# Side-chain swaps in a nanobody against an AMMECR1 domain-containing protein

The target is a bacterial AMMECR1 domain-containing protein.

Target sequence: MEQKHIYVLTAEQAVRKFVVDGVRLKKPEDVDERLLLKRGCFVSLHLENGDLRGCIGTIEPRFKTLFEEIVQNAISASSTDPRFRPVAPEELSEIKVSVDVLSPFEEVTPDQLDPAVYGLIISDGHRKGVLLPALESVDTVEKQIDIVKKKARLQMVDNDQLKFYRFRSDRFE

Starting nanobody sequence: QLQLVESGGGLVQAGGSMRLSCAASRNVEVLEMGWHRQAPGKQRELVAKIAWRSTDYADSVKGRFTISRDNTKNTVYLQMNSLKVEDTAVYYCAASRNFDVFDYWGQGTQVTVSS

Backbone model:
């Protein structure tokens, strides 16, 4: 029997409760203290074959606790990610859930980036894009920057007009 | 693993129409799919993408191009109407399998629009 991290268990329960019962998972009275942190997070759903099935996250937390942040992002990843149809109950056995908990952001210059280690945020003060670290297909700084700029519709803006932030992401699966 | 094969390219006169097909090696209904193109000497650019109930297009092709798919045939289409010489490019089919990036690509099919 493999023990999953409490963050993953919380996300899995949130997905199951909402997909099967249409009910938001409630915080237990005796909640694990690790779920009381105030942090941004991403909840990602993949099929057994590795296909992305949903992914919603928040850089800046909307809720006072990671419990609520994980629960809301899990519901959104399974049911309101506009790229995907809502997850059906019969799909749950094929779905792998992961949770990424974000560190605080650090403003940096492009030479301080490392796609294997750090996620990237690029912003002009109004628009911003984000990309998590350690994505297999994103293996160079130039590719990481290019993708994030395109996601933020900043591809025509010179890098010296933009702010770069890096962060670490602790992944739980 | 996922393989994508484009077909339907070729030579067409300006003002004409052409339909590209992208055959996937398996069911891709759950994936975001897209068409990109690369003209000589230029960077690859997104042309159109399709997800569940949504499509999105580059401004340069809006009203002229239509992306669609037939999940029973594991095929994504790009219908190109009112073609212009500047539409000349290699067109690539792509899929997003991992976190918000297009990370699977076909070999490309050449489209040449003559004046």
């Amino acid at each position: 029997m493999e023990q999953k991290h409490i963050y993953v268990l919380t996300a899995e329960q949130a997905v199951r409760k909402f997909v099967v019962d249409g009910v938001r998972l409630k915080k237990p009275e005796d909640v694990d203290e690790r779920l009381l942190l105030k942090r941004g997070c991403f909840v990602s759903l993949h099929l057994e074959n590795g296909d992305l099935r949903g992914c919603i996250g928040t850089i800046e937390p909307r809720f006072k606790t990671l419990f609520e942040e994980i629960v809301q992002n899990a519901i959104s990843a399974s049911s309101t990610d506009p790229r995907f149809r809502p997850v059906a109950p019969e799909e749950l056995s094929e779905i792998k859930v992961s949770v990424d908990v974000l560190s605080p952001f650090e403003e940096v210059t492009p030479d301080q980036l490392d796609p294997a280690v750090y996620g990237l945020i690029i912003s002009d003060g109004h628009r911003k894009g984000v990309l998590l670290p350690a994505l297999e297909s994103v293996d160079t700084v130039e590719k990481q920057i290019d993708i994030v700029k395109k996601k933020a519709r900043l591809q025509m803006v010179d890098n010296d007009q933009l702010k770069f932030y890096r962060f670490r992401s602790d992944r739980f699966e | 693993q996922l393989q994508l094969v484009e077909s339907g390219g070729g030579l067409v006169q300006a003002g004409g129409s052409m339909r590209l097909s992208c055959a996937a090696s398996r069911n891709v209904e759950v994936l975001e799919m897209g068409w990109h193109r690369q003209a000589p000497g230029k960077q690859r650019e997104l042309v159109a993408k399709i997800a569940w109930r949504s499509t999105d297009y580059a401004d340069s092709v809006k009203g002229r191009f239509t992306i669609s798919r037939d999940n029973t045939k594991n095929t994504v289409y790009l219908q190109m109407n009112s073609l212009k010489v500047e539409d000349t490019a290699v067109y690539y089919c792509a899929a997003s399998r991992n976190f918000d990036v297009f990370d699977y690509w076909g070999q490309g099919t050449q489209v040449t629009v003559s004046s």

Nothing here is measured: the structures are computed, and each outcome reflects how a prediction model judges the interface.

## Design 1: E29H, R97H and N98T

Q: Each design is made from the best one so far, called the template, which at first is the starting nanobody. What happens with E29H in its CDR1 loop, plus R97H and N98T in CDR3?

A: Predicted affinity falls. Two charged side chains become mostly neutral histidines, and an amide becomes a branched alcohol. Neither nanobody can be placed reliably on the target, so contacts cannot explain the result, and no single swap can be blamed. The template stays.

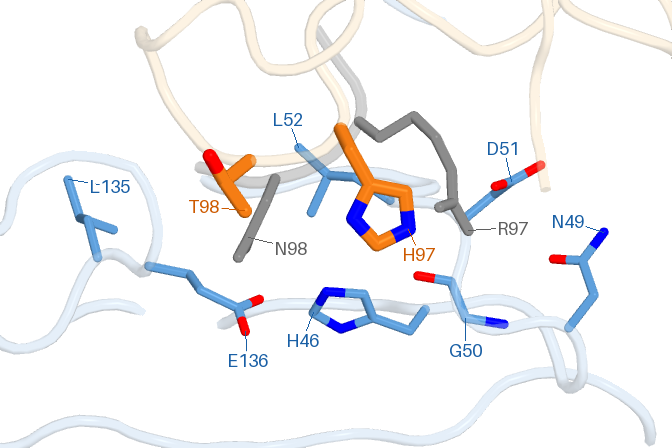
R97H and N98T near target His46, Asp51, Leu52 and Leu135, with old side chains in gray, new ones in orange and target residues in blue. These views use one predicted model apiece and draw its polar contacts as dashes; the text counts only contacts that most of the models share.

## Design 2: R26N

Q: What does R26N, in CDR1, do on its own?

A: The modelled interface deteriorates. Asparagine is still polar, but it lacks arginine's reach and positive charge. Either loss might matter, though with both binding positions uncertain, this is only a guess from chemistry. The template keeps Arg26.

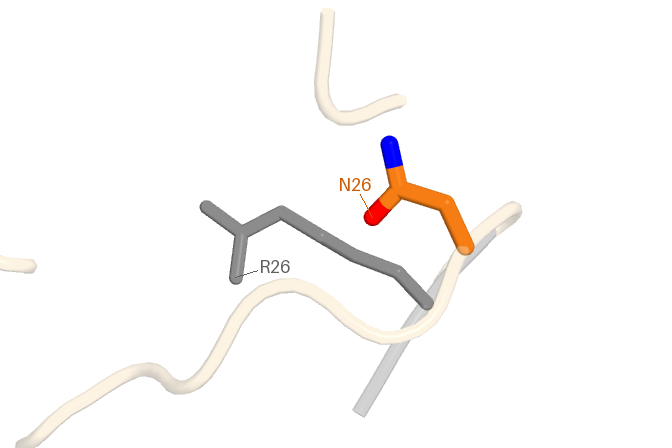
R26N, with the old binder laid onto the new pose and no target residue near enough to draw.

## Design 3: R97Y and V101G

Q: How does the nanobody fare with R97Y and V101G together in CDR3?

A: Its predicted affinity falls. One swap trades a positive charge for an aromatic ring, while the other removes a hydrophobic side chain and frees the backbone. There is no trustworthy pose before or after, and the effects cannot be separated. Neither swap is kept.

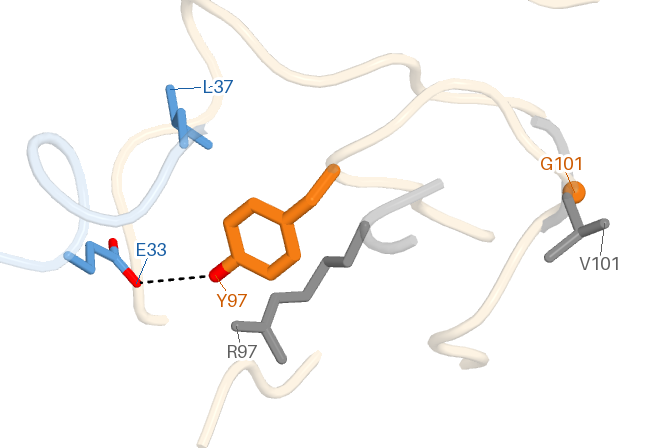
R97Y and V101G with target Glu33 and Leu37, the old binder laid onto the new pose.

## Design 4: R26S, F99Y and D100N

Q: What comes of combining R26S in CDR1 with F99Y and D100N in CDR3?

A: The modelled interface deteriorates. The CDR3 swaps largely preserve shape, adding a hydroxyl to a ring and neutralizing an acid, while R26S removes a long, charged side chain. The binding position remains unresolved, so the cause does too. The template is unchanged.

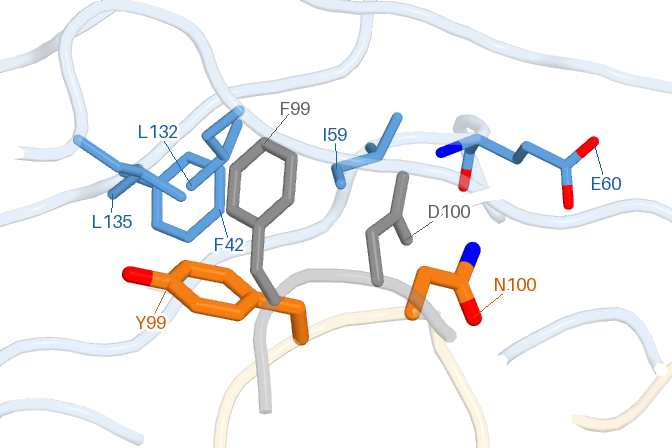
F99Y and D100N with target Phe42, Ile59, Glu60, Leu132 and Leu135, the old binder laid onto the new pose.

## Design 5: R97T

Q: What if the only swap is R97T, in CDR3?

A: Predicted affinity falls, and the template keeps Arg97. Unlike designs 1 and 3, this one isolates the position. No dependable contacts are available, but the result suggests that arginine's length or charge supplies something that short, neutral threonine cannot.

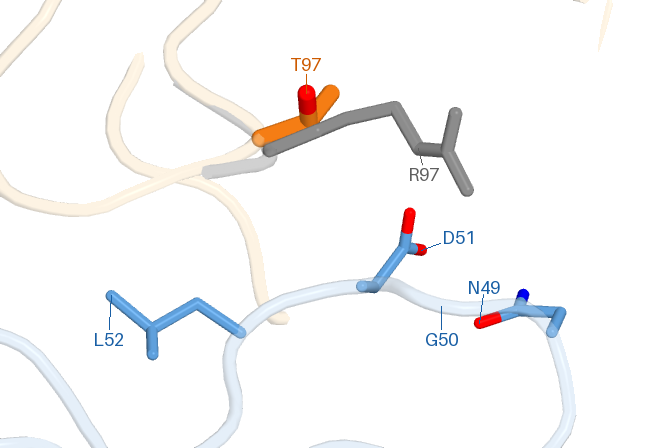
R97T beside target Asn49, Gly50, Asp51 and Leu52.

## Design 6: E32V, W52Y and F99G

Q: What is the effect of one swap in each loop: E32V in CDR1, W52Y in CDR2 and F99G in CDR3?

A: The modelled interface deteriorates. The binder loses a negative charge, shrinks one aromatic side chain and gives up another entirely. Without a credible pose for either version, there is no telling which change matters. All three are dropped.

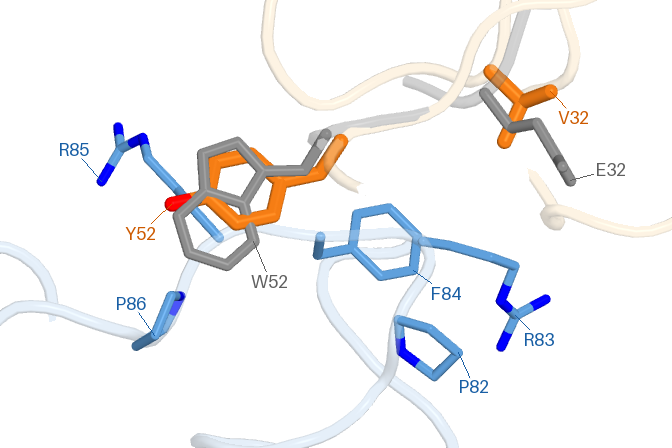
W52Y and E32V with the target stretch from Pro82 to Pro86.

## Design 7: N98F

Q: How does the prediction respond to N98F, which puts an aromatic ring in place of a small amide in CDR3?

A: Predicted affinity rises sharply. Where the starting nanobody has no reliable placement, this one settles into a defined pose, with a backbone hydrogen bond linking binder Phe98 and target His46.

A phenyl ring does not itself make such a bond, so the contact explains the gain only in part. The bulky side chain may help CDR3 take a shape that fits the target. This design becomes the template.

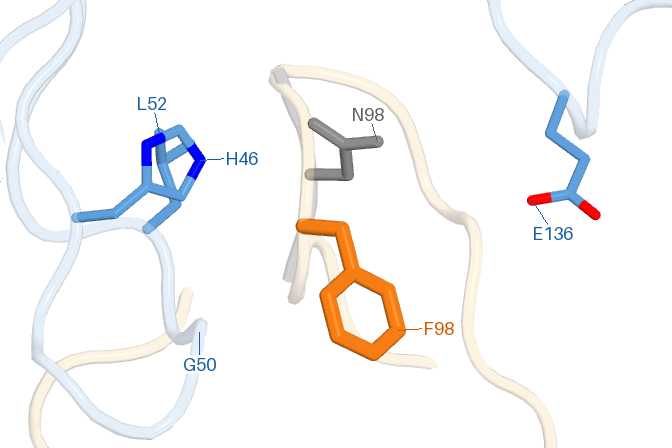
N98F among target His46, Gly50, Leu52 and Glu136.

## Design 8: D100Q

Q: With Phe98 in the template, what does the nearby CDR3 swap D100Q do?

A: Predicted affinity falls steeply. In the template, binder Asp100 forms a salt bridge with target Arg83. Glutamine is longer and uncharged, so it cannot supply that pairing, and the nanobody no longer has a dependable pose. The salt bridge probably anchors this particular version of CDR3. The template retains Asp100.

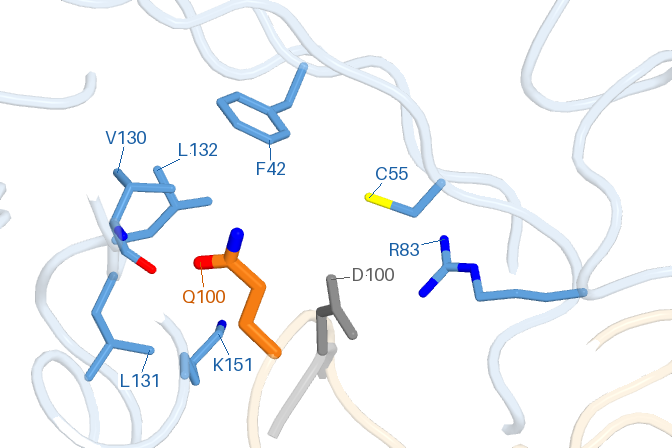
D100Q with target residues including Arg83, Leu131, Leu132 and Lys151.

## Design 9: F99G

Q: What happens when F99G alone is made in the same template's CDR3?

A: The modelled interface deteriorates. Binder Phe99 rests against target Leu135, a natural hydrophobic match, whereas Gly99 only grazes target Leu52 and Arg83.

The effects spread. Binder Asp100 comes to lie against target Leu131 but loses its salt bridge to Arg83. Backbone hydrogen bonds also disappear between binder Phe98 and target His46, and between binder Arg44 and target Lys150. The ring at position 99 seems to support the surrounding arrangement in this template, and the swap is not kept.

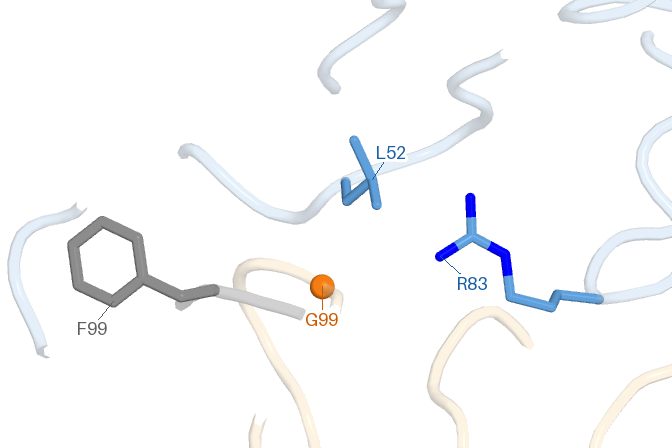
F99G near target Leu52 and Arg83, the old binder laid onto the new pose.

## Design 10: D103E

Q: D103E lengthens a CDR3 side chain by one carbon and keeps its charge. What follows?

A: The modelled interface deteriorates badly. Binder Asp103 only brushes target Ser137, yet with Glu103 the nanobody's placement becomes uncertain. So faint a contact does not explain so large a loss. Aspartate may help shape the binder's own loop, and it stays in the template.

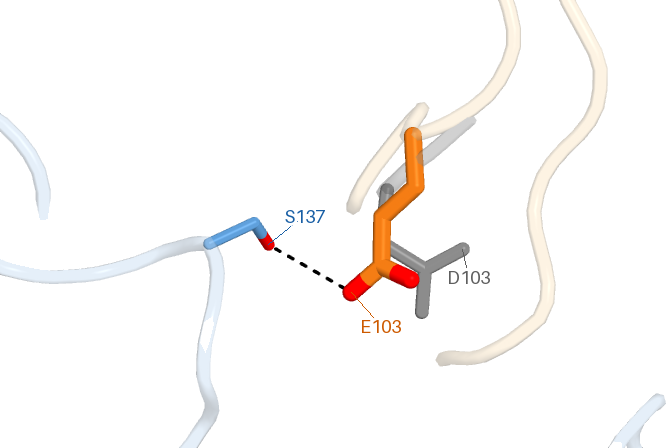
D103E next to target Ser137.

## Design 11: F98N, F99G and D100Q

Q: What results from making F98N, F99G and D100Q together, at consecutive CDR3 positions?

A: Predicted affinity rises. The binder gives up the backbone hydrogen bond from Phe98 to target His46, the packing of Phe99 against target Leu135, and the salt bridge from Asp100 to target Arg83.

A different arrangement replaces them. Binder Asn98 lightly skims target Leu52 and Leu135, and Gly99 makes a backbone hydrogen bond with target Arg83. Binder Gln100 lies against target Leu132 and Leu135 and has a backbone hydrogen bond with Lys151. In CDR1, Val30 gains contact with target Asp51.

Glycine may let the loop bend closer, and neutral glutamine should tolerate neighboring leucines better than an acid would. Yet F99G and D100Q each lose when made alone, and F98N reverses an earlier gain, so the benefit appears to depend on the combination. All three enter the template.

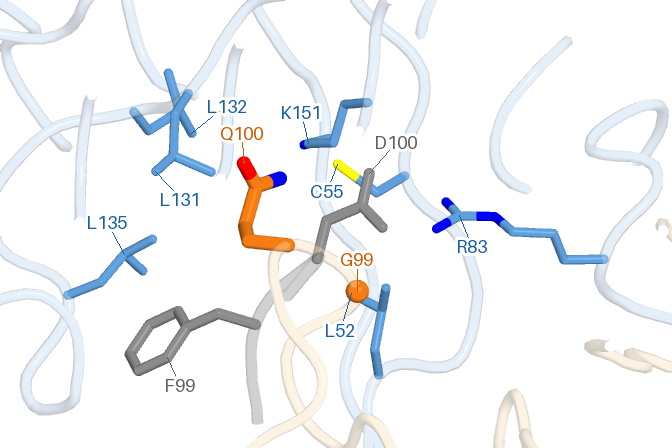
D100Q and F99G with target residues including Arg83, Leu132, Leu135 and Lys151.

## Design 12: S54I and Y57P

Q: How do the CDR2 swaps S54I and Y57P affect this new template?

A: The modelled interface improves. Binder Ser54 hardly reaches target Pro82, while Ile54 nestles against it, a sensible pairing of a hydrophobic side chain with proline's nonpolar ring. Binder Tyr57 has a glancing contact with target Arg153, and Pro57 has no lasting contact with the target.

The added packing is a plausible cause, but proline could also help by restricting the backbone, and neither swap is tested alone. Both are carried forward.

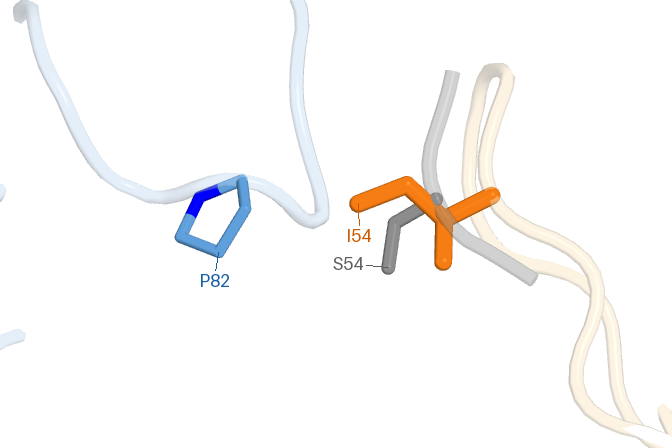
S54I beside target Pro82.

## Design 13: V30L and N98S

Q: What about V30L in CDR1, paired with N98S in CDR3?

A: Predicted affinity falls. Binder Val30 sits snugly against target Asp51, whereas the larger Leu30 makes only faint contact with target Leu47, Leu52, Arg53, Phe84 and Arg85. At binder position 98, serine keeps asparagine's light touch on target Leu52 but loses the one on Leu135.

Scattered grazing contacts may be a poor substitute for a close fit, though either swap could be responsible. The template keeps Val30 and Asn98.

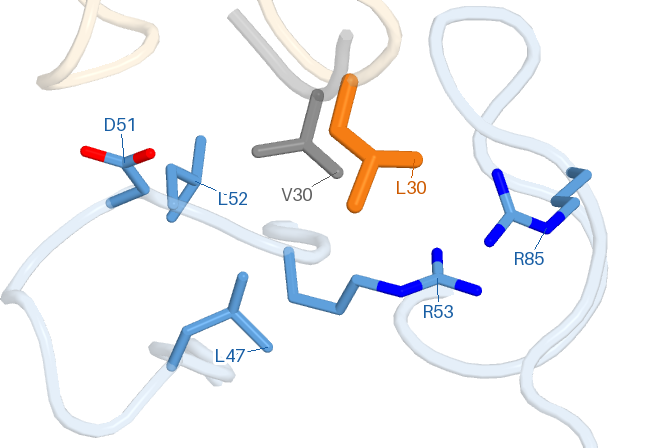
V30L among target Leu47, Asp51, Leu52, Arg53 and Arg85.

## Design 14: R97E

Q: What does reversing a CDR3 charge with R97E do?

A: Predicted affinity falls a long way. Binder Arg97 forms a salt bridge with target Asp51 and a hydrogen bond to the backbone of target Asn49, while its own backbone bonds to that of target Leu52.

With Glu97, no reliable pose remains. Glutamate would set a negative charge near target Asp51 and cannot donate arginine's side-chain hydrogen bonds, which likely accounts for the loss. The swap is discarded.

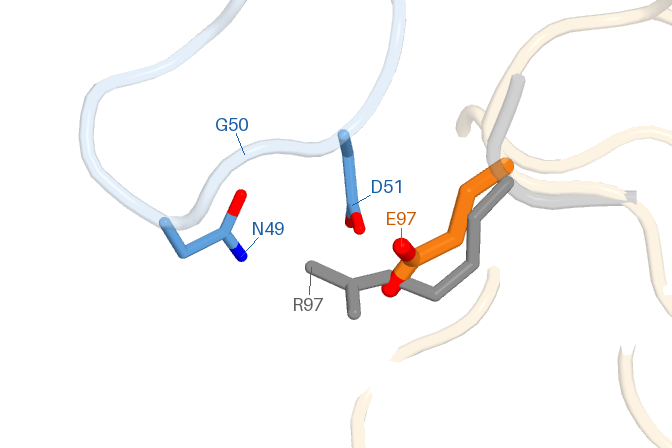
R97E near target Asn49, Gly50 and Asp51, the variant laid onto the earlier design's pose.

## Design 15: R97K

Q: And what does R97K do, with a different positive side chain at that position?

A: The modelled interface deteriorates, though less than with glutamate. Binder Lys97 preserves the salt bridge to target Asp51 and the hydrogen bonds with the backbones of Asn49 and Leu52, and it also presses against Asp51.

These contacts do not explain the decline. Arginine's flat guanidinium group may offer better bonding geometry than lysine's amine. The template keeps Arg97.

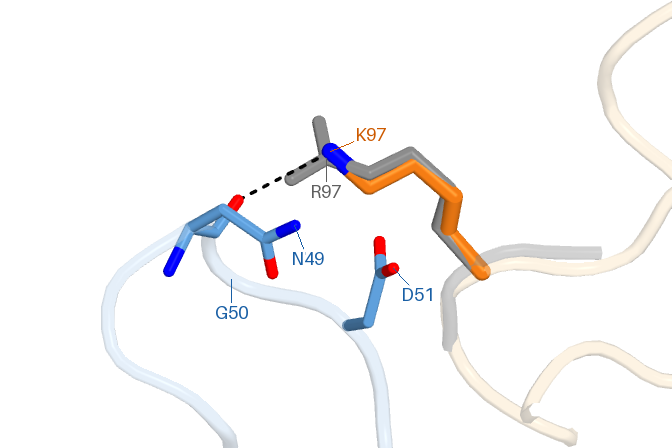
R97K beside target Asn49, Gly50 and Asp51.

## The final nanobody

Design 12 is the best of the series, with a predicted affinity far above that of the start and an interface modelled with moderate confidence. It carries S54I, Y57P, F99G and D100Q, and position 98 is back to the starting asparagine.

Final sequence: QLQLVESGGGLVQAGGSMRLSCAASRNVEVLEMGWHRQAPGKQRELVAKIAWRITDPADSVKGRFTISRDNTKNTVYLQMNSLKVEDTAVYYCAASRNGQVFDYWGQGTQVTVSS

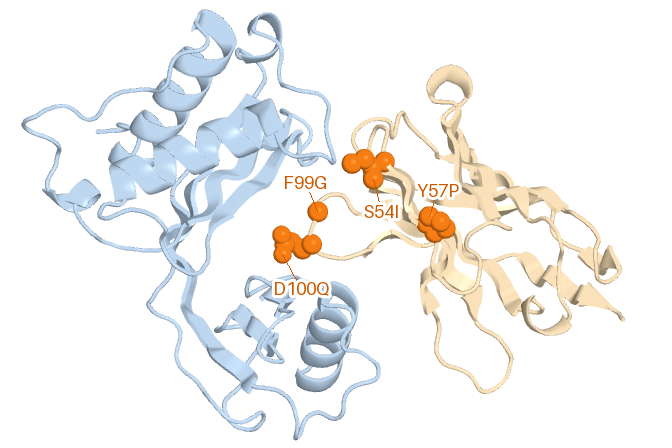
The whole final complex, with the target in pale blue, the binder in pale orange and side chains that differ from the start as orange spheres.

## What this target wants from a binder

Around target Asp51, the predictions favor positive charge with close packing alongside. Binder Arg26 and Arg97 form salt bridges to it, while Val30 and Leu31 lie against it. Every design that replaces either arginine does worse, even with lysine at position 97.

Along the target loop from Pro82 to Pro86, the favored side chains are nonpolar or aromatic. Binder Ile54 meets target Pro82, binder Ala51 meets Arg83, and binder Trp52 covers Phe84, Arg85 and Pro86.

In CDR3, the predictions prefer Asn98, Gly99 and Gln100 as a set. The glycine bonds through the backbone with target Arg83, and the neutral glutamine reaches target Leu132, Leu135 and Lys151. Next to them, the binder's hydrophobic Val101 fits against target Leu131 and Ile147. From the framework, acidic Asp59 pairs with target Arg153.

The predictions argue against an acid at binder position 97, lengthening Asp103 to glutamate, combining V30L with N98S, and making F99G or D100Q alone beside Phe98. In this CDR3, a swap is best judged together with its neighbors.